Mutating a nanobody against a Clostridium nuclease-like protein

The surface covered by the nanobody was a largely nonpolar patch, formed where a short helix, a strand and neighboring loops of the target came together. The target was a Phage-Barnase-EndoU-ColicinE5/D-RelE like nuclease 3 domain-containing protein from Clostridium, possibly represented here by a single domain. All structures were predicted, and every change in binding came from a computer's assessment of those interfaces, not from measurement.

Target sequence: MVDLKRYHRIGRIPKGVSAIVGFTYSGNVYASPGVLKHIRKRHSKQLSKKILCNLESTIKDIIQSPHFVGVNVSSKGVSLELIKKIDLPILLALDIDKKQNYIYVASMYPISSSKVENRIHNGKLMKIKF

Starting nanobody: DVQLVESGGGVVQPGGSLRLSCVASGYTSSIYWIGWYRQAPGKEREKVAHIYKGGYTDYADSAKGRFTISRDESKNTVYLQMNSLRPEDTAAYYCRAWVLSADRSYWGQGTLVTVSS

Structure prediction before any mutation:
């Protein structure tokens, strides 16, 4: 079980997104104390100054209104990917607790438009209609 | 392992309809989406439609408005209803299932669809 004293809720997956991916969970998304520092350390050269200055609000915006959603497999298990076209497509990676009680921010970074289109073609991303 | 068996192919006149079926067996609970692909002679295999575990559907531009993918969970069966068929829809149609946890696809053997007068 996640120690909620060390994490804060940063958003909630919209019903439309949850219905598409088919996971059973509360929909709450949590951020660890260090996730913003992690994103800066790994991706500061790839992200615009506007996004870097507004990391948390950008994460909240992507969670609330993504343009695409998908799933991915990593060595740590299954993750949820939310993509929103801001200046360029930005991918917000979310890790899912094994018990599916909670979702956590893992990272955020840009992804090329060609990679987005390829993932849609291969059935790994789904468009979200508002 | 997942096994897929297609059926429902045949010969139909332009403007006609066909319904393809894909029966899945084996580790079907591990399937994230099932879809239809087609391959005309001398061409590459292309996506037609996917239906995802949560019910989301996705169509190639060539299929939108004419084809409908659906499923009957009680029969582990996915259907492709093809309406307003055209000669360019002539192809072998393959069922494909993608298992997310393994990042692996499984294919059926295909069913032939011929649209000609």
């Amino acid at each position: 079980m996640v120690d909620l004293k060390r994490y804060h809720r940063i958003g909630r997956i919209p019903k439309g997104v949850s219905a598409i991916v088919g996971f059973t969970y509360s929909g709450n998304v949590y951020a660890s104390p260090g996730v913003l520092k992690h994103i800066r350390k790994r991706h500061s050269k790839q992200l615009s100054k506007k996004i870097l200055c507004n990391l948390e609000s950008t994460i909240k915006d992507i969670i609330q209104s993504p343009h695409f959603v998908g799933v991915n497999v990593s060595s740590k298990g299954v993750s949820l990917e939310l993509i929103k076209k801001i200046d360029l497509p930005i991918l917000l990676a979310l890790d899912i607790d094994k018990k599916q009680n909670y979702i956590y921010v893992a990272s955020m970074y840009p992804i090329s438009s060609s990679k987005v289109e390829n993932r849609i073609h291969n059935g790994k991303l789904m468009k979200i209609k508002f | 392992d997942v096994q897929l068996v297609e059926s429902g192919g045949g010969v139909v006149q332009p403007g006609g309809s066909l319904r393809l079926s894909c029966v899945a067996s084996g580790y079907t609970s591990s399937i994230y989406w099932i879809g239809w692909y087609r391959q005309a002679p001398g061409k590459e295999r292309e996506k037609v439609a996917h239906i995802y575990k949560g019910g989301y559907t996705d169509y190639a531009d060539s299929a939108k408005g004419r084809f409908t993918i659906s499923r009957d969970e009680s029969k582990n069966t996915v259907y492709l209803q093809m309406n307003s068929l055209r000669p360019e829809d002539t192809a072998a149609y393959y069922c494909r299932a993608w298992v997310l946890s393994a990042d692996r696809s499984y294919w059926g053997q295909g069913t032939l669809v011929t649209v000609s007068s």

Residues were numbered sequentially along each chain, without an antibody numbering scheme. At the outset, the nanobody's CDR1 loop touched target V71 and G123, and CDR2 reached target I20, G123, M126 and K127. CDR3 lay against target V71 to V73 and K124, with which nanobody D103 formed a salt bridge. Each trial mutated the parent, meaning the best nanobody so far, and was compared with it.

Trial 1 combined I31F in CDR1 with S101T in CDR3. I31 had no stable contact with the target, and S101 only grazed target V73. Computed binding went up, and the variant became the parent. Neither new side chain held a steady contact, but the pose shifted. Nanobody Y32 and Y52 now both rested on target I20, and Y32 hydrogen-bonded to the backbone of target V69, while Y52 lost its bond to target G123. The gain was probably indirect and could not be assigned to either mutation.

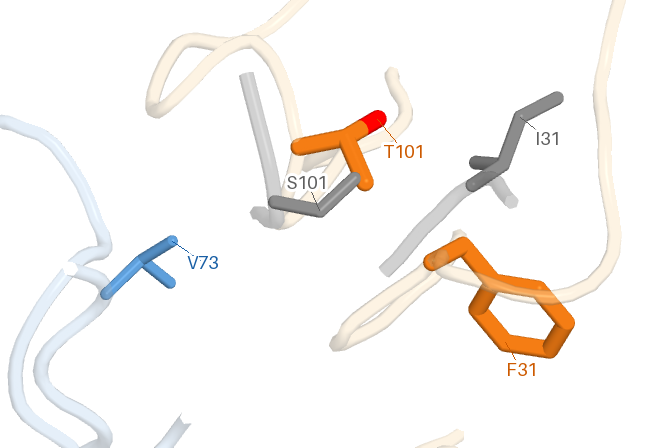
I31F and S101T with target V73, showing old side chains in gray, new ones in orange and target residues in blue. Here and below, any dashes link polar atoms that lie close in one sampled model; the text follows the consensus of the predictions, so the two can differ.

Trial 2 made G54D in CDR2, where the glycine formed backbone-to-backbone hydrogen bonds with A19 and I20 of the target helix. The variant underperformed badly in silico, and no reliable pose emerged. Glycine permits close approach and unusual backbone angles, so aspartate may have crowded the helix or distorted the loop.

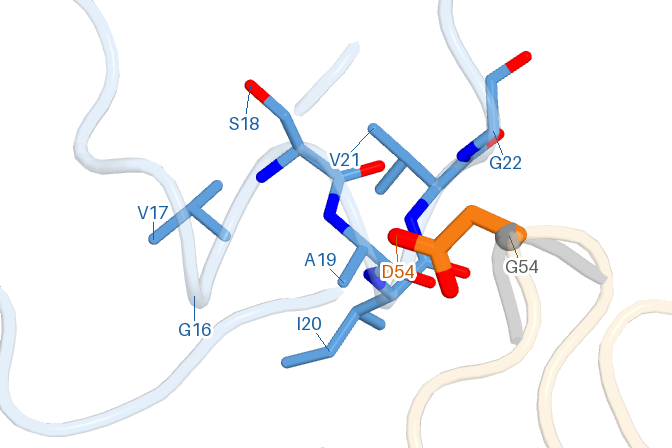
G54D laid onto the parent's pose, with target residues G16 to G22.

Trial 3 paired Y32D with Y56V. Y32 lay against target I20 and V71 and bonded to the V69 backbone. Y56, in CDR2, covered target A19, I20 and M126 and shared a backbone hydrogen bond with A19. The pair was predicted to be very harmful, leaving the complex without a trustworthy arrangement. Two broad rings had been removed and a charge placed beside nonpolar side chains, and either change could have been responsible.

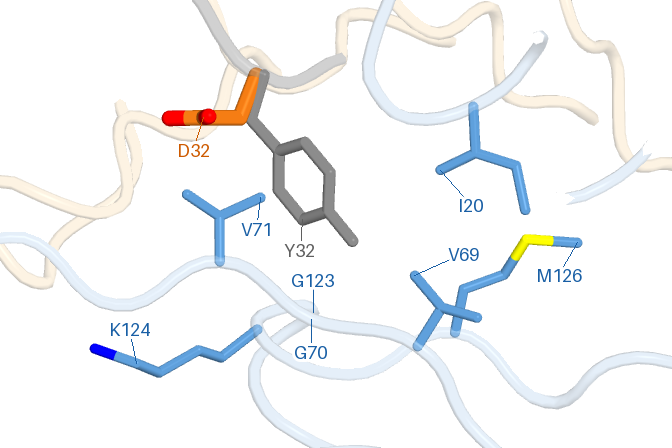
Y32D laid onto the parent's pose, with target residues including I20, V69 and V71.

In trial 4, G54S and Y56F altered two CDR2 residues that both hydrogen-bonded to the backbone of target A19, with Y56 also contacting target I20 and M126. Computed binding fell steeply, and the nanobody could not be placed with confidence. Since phenylalanine kept the ring, the simplest inference was that position 54 lacked room even for serine, although the missing hydroxyl at 56 might also have mattered.

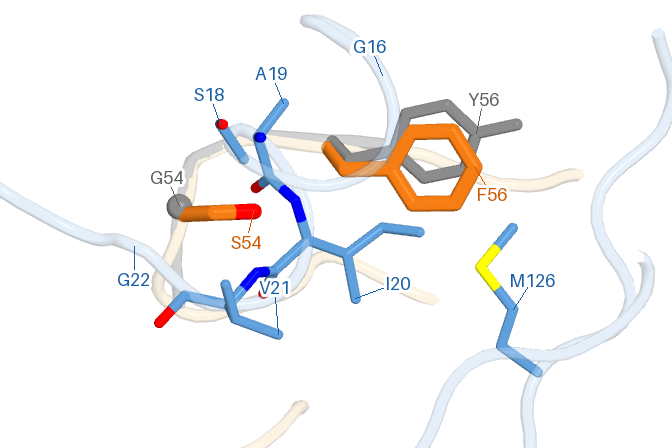
G54S and Y56F laid onto the parent's pose, with target residues including A19, I20 and M126.

Trial 5 introduced Y32M and W98E. Y32 bridged target I20 and V71, while W98, in CDR3, lay along target N122, G123 and K124. This variant came out far behind in the prediction, with no dependable pose. Glutamate might have seemed a natural partner for the target lysine, but any attraction apparently failed to compensate for losing two aromatic surfaces.

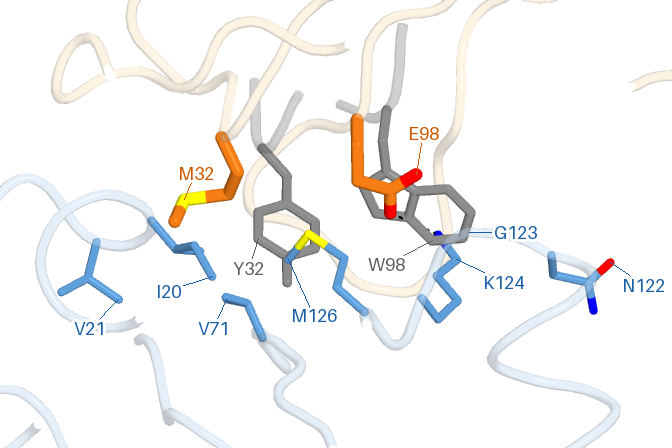
Y32M and W98E with target residues including I20, V71 and N122 to K124.

Trial 6 tested G55M with W98L. G55, in CDR2, was linked backbone to backbone with target A19, and W98 covered target N122 to K124. Together the mutations were predicted to do severe harm, and the binding geometry became uncertain. Methionine may have disturbed the glycine-rich turn, or leucine may have been too small to replace the flat tryptophan ring.

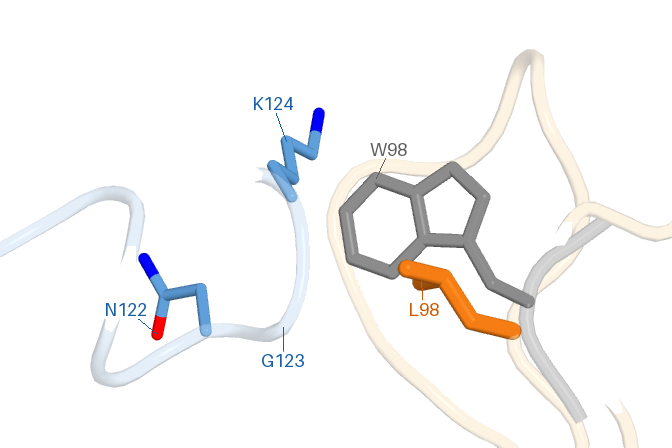
W98L with target N122, G123 and K124.

Trial 7 made the single mutation K53R in CDR2, where lysine only brushed target A19, I20 and G22. The variant outperformed the parent by a wide margin in silico and replaced it. Arginine settled against target V21 and F23. Because both residues were positively charged, shape was the likely explanation: arginine reaches farther and ends in a flat guanidinium group that can lie against nonpolar and aromatic surfaces.

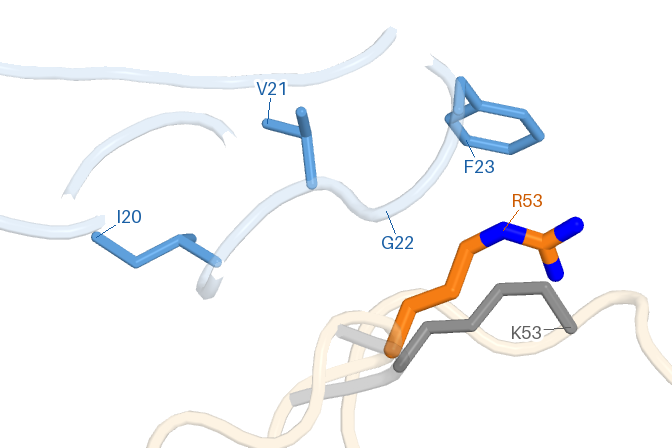
K53R with target I20, V21, G22 and F23.

Trial 8 brought together W33T and Y52R. W33, in CDR1, rested on target G123 and hydrogen-bonded to its backbone, while Y52, in CDR2, contacted target I20 and M126. Computed binding dropped sharply, and no credible pose remained. Threonine was probably too short to stand in for tryptophan, and arginine may have been a poor match for the two hydrophobic target residues.

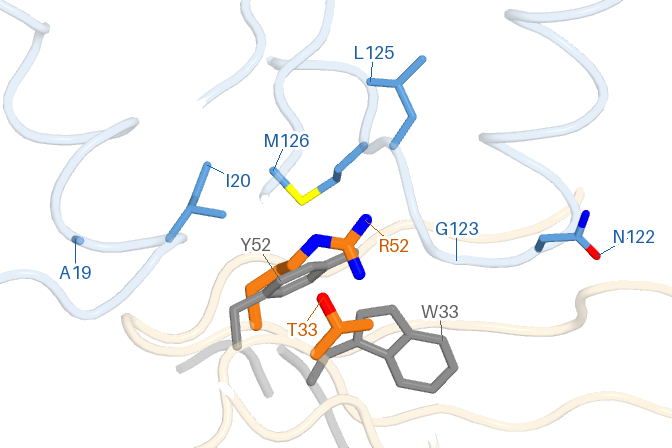
W33T and Y52R with target residues including I20, G123 and M126.

Trial 9 combined W33S with L100D. W33 sat on target G123, and L100, in CDR3, nestled against target F23, V71 and V73. The prediction put this variant far behind, without settling on a pose. Serine gave up the ring, and aspartate in so greasy a site would have had to shed water with little in return. Their separate costs were unknown.

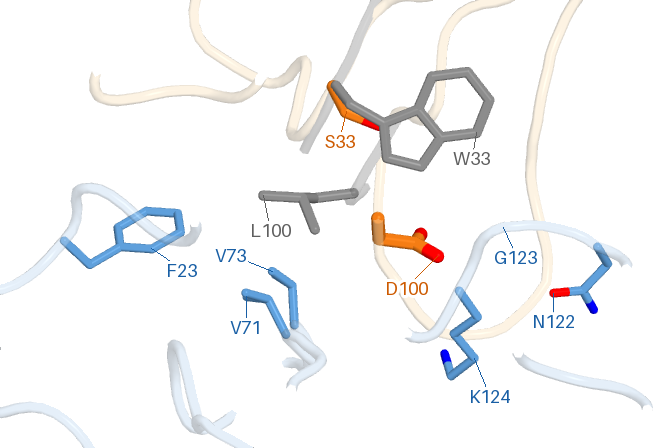
W33S and L100D laid onto the parent's pose, with target residues including F23, V71, V73 and G123.

Trial 10 placed isoleucine at two positions through Y52I and L100I. Y52 had touched target I20 and M126, and L100 target F23, V71 and V73. The variant underperformed greatly in silico and had no convincing pose. Both sites remained hydrophobic, which suggested that shape mattered too. Losing the ring at 52 was the larger chemical change and the likelier cause.

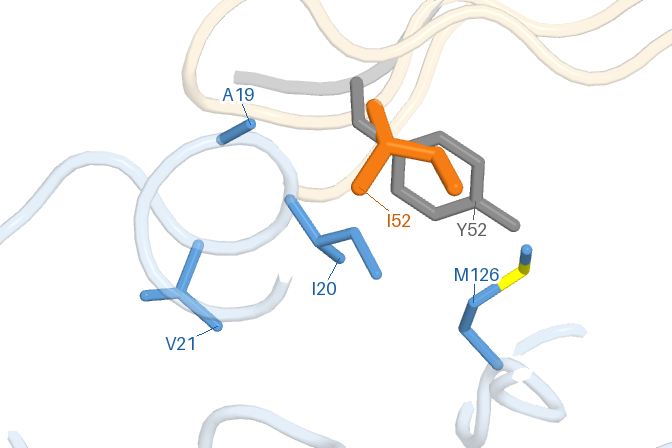
Y52I laid onto the parent's pose, with target A19, I20, V21 and M126.

Trial 11 changed adjacent CDR2 residues with Y52W and R53N. The tyrosine lay on target I20 and M126, and the arginine on target V21 and F23. Computed binding went down heavily, and the placement was again unreliable. Asparagine lacked arginine's reach, and the bulkier tryptophan may have unsettled the loop beside the target helix.

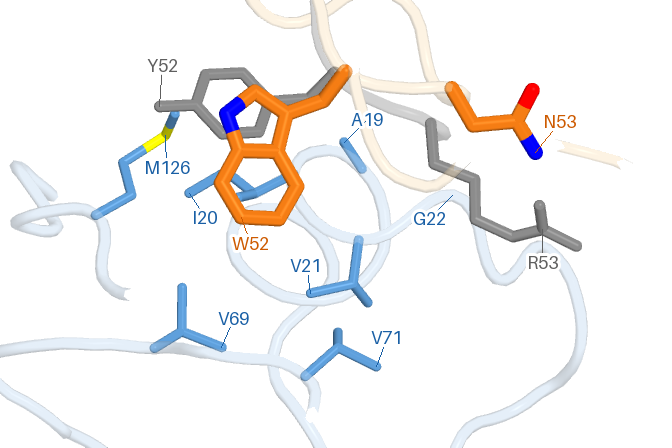
Y52W and R53N with target residues including I20, V21 and M126.

Trial 12 paired Y32F with L100I. Y32 contacted target I20, G70 and V71 and bonded to the V69 backbone, while L100 met target F23, V71 and V73. The combination was predicted to be helpful and was carried forward. F32 kept all three packing partners without the hydrogen bond, which was evidently dispensable. I100 retained target F23 and V71 and exchanged V73 for N72. A better nonpolar fit at either site could have explained the gain, and the tolerance of I100 pointed further to Y52I as the problem in trial 10.

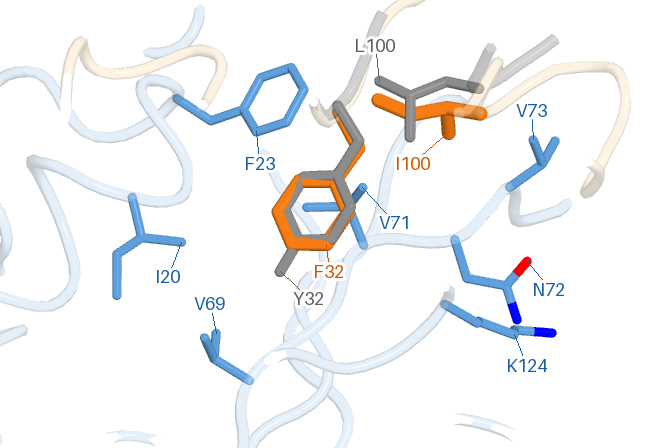
Y32F and L100I with target residues including I20, F23, V71 and N72.

Trial 13 made F32W and R53S. F32 rested on target I20, G70 and V71, while R53 lay against target V21 and F23 and shared a backbone bond with I20. Computed binding was essentially unchanged, so the parent stayed. W32 added contacts with target V69 and K124 to M126 and bonded to the I20 backbone. S53 bonded to the backbone of target V21 but gave up arginine's contacts, and nanobody G54 lost its bond to target I20. Gains at 32 may have offset losses in CDR2.

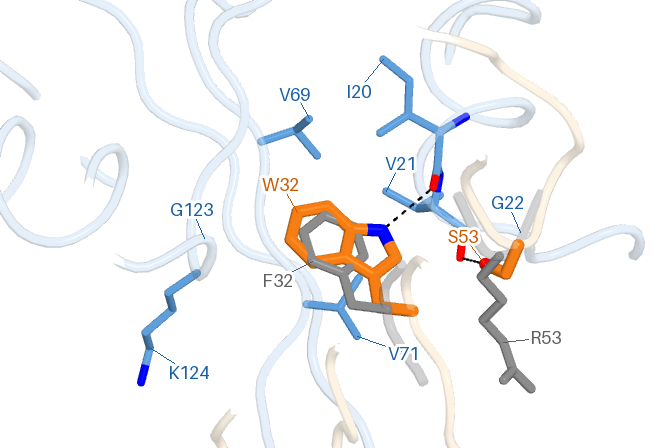
F32W and R53S with target residues including I20, V21, V71 and K124.

Trial 14 swapped aromatic residues through Y52W and W98Y. Y52 touched target I20 and M126, and W98 spanned target N122 to K124. The variant came out far behind in the prediction. W52 kept the same partners, but Y98 no longer reached target N122, and nanobody R96 lost its hydrogen bond to the N122 backbone. These losses implicated the smaller ring at 98, though Y52W had also appeared in the unfavorable trial 11.

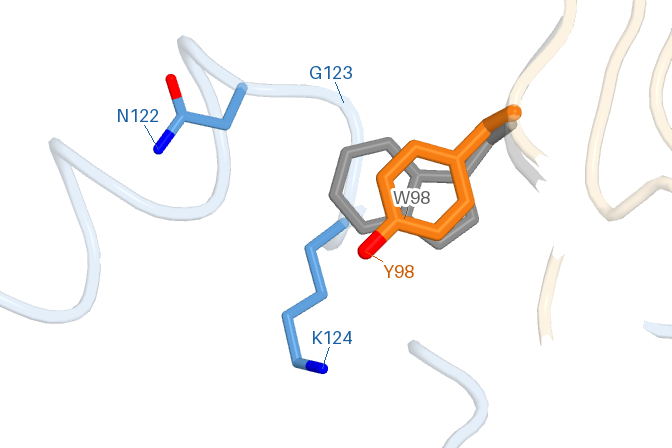
W98Y with target N122, G123 and K124.

Trial 15 combined R53A, at the residue lying on target V21 and F23, with W98R, at the one covering target N122 to K124. The mutations were predicted to be strongly harmful. A53 kept only the backbone bond to target I20, and R98 touched only target K124, a like charge. Nanobody R96 and I100 also lost hold of target N122 and N72, respectively. The interface had thinned on two sides, probably with nothing to compensate.

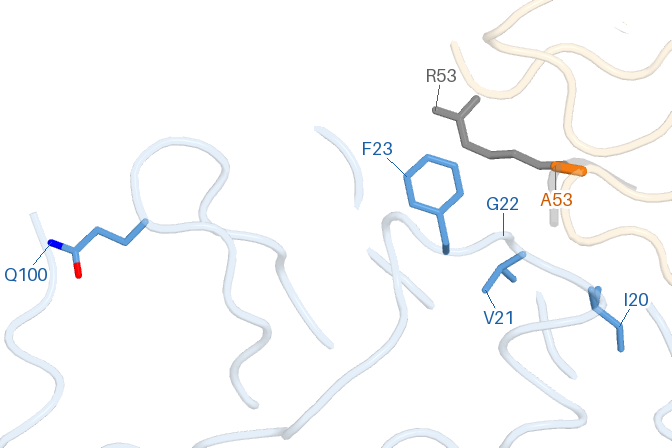
R53A with target residues including I20, V21, G22 and F23.

The best design overall was that of trial 12, carrying I31F, Y32F, K53R, L100I and S101T. Its interface was confidently predicted, and its computed binding was far above that of the starting nanobody.

Final nanobody: DVQLVESGGGVVQPGGSLRLSCVASGYTSSFFWIGWYRQAPGKEREKVAHIYRGGYTDYADSAKGRFTISRDESKNTVYLQMNSLRPEDTAAYYCRAWVITADRSYWGQGTLVTVSS

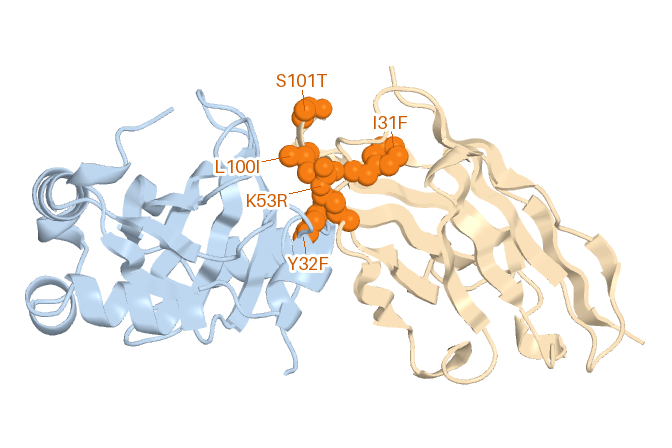
The final complex, with the target in pale blue, the nanobody in pale orange and side chains that differ from the start as orange spheres.

Against this target, the predictions favored close backbone contact surrounded by broad side chains. Nanobody positions 53 to 56 hydrogen-bonded to the main chain of target A19 and I20, with glycine retained at 54 and 55. Arginine at 53, reaching target V21 and F23, gave the only gain traceable to one mutation. An aromatic ring suited position 32 over target I20 and V71, as did a branched hydrophobic residue at 100 against target F23 and V71. The best design also kept Y52 and Y56 on target I20 and M126, W33 on target G123, and W98 along target N122 to K124, supported by the R96 hydrogen bond and the D103 salt bridge.

The predictions argued against adding a side chain at 54, placing acidic residues on the nonpolar patch, shrinking either W33 or W98, and replacing Y52. Apart from G54D, these warnings came from paired mutations, so they applied less certainly to any one position.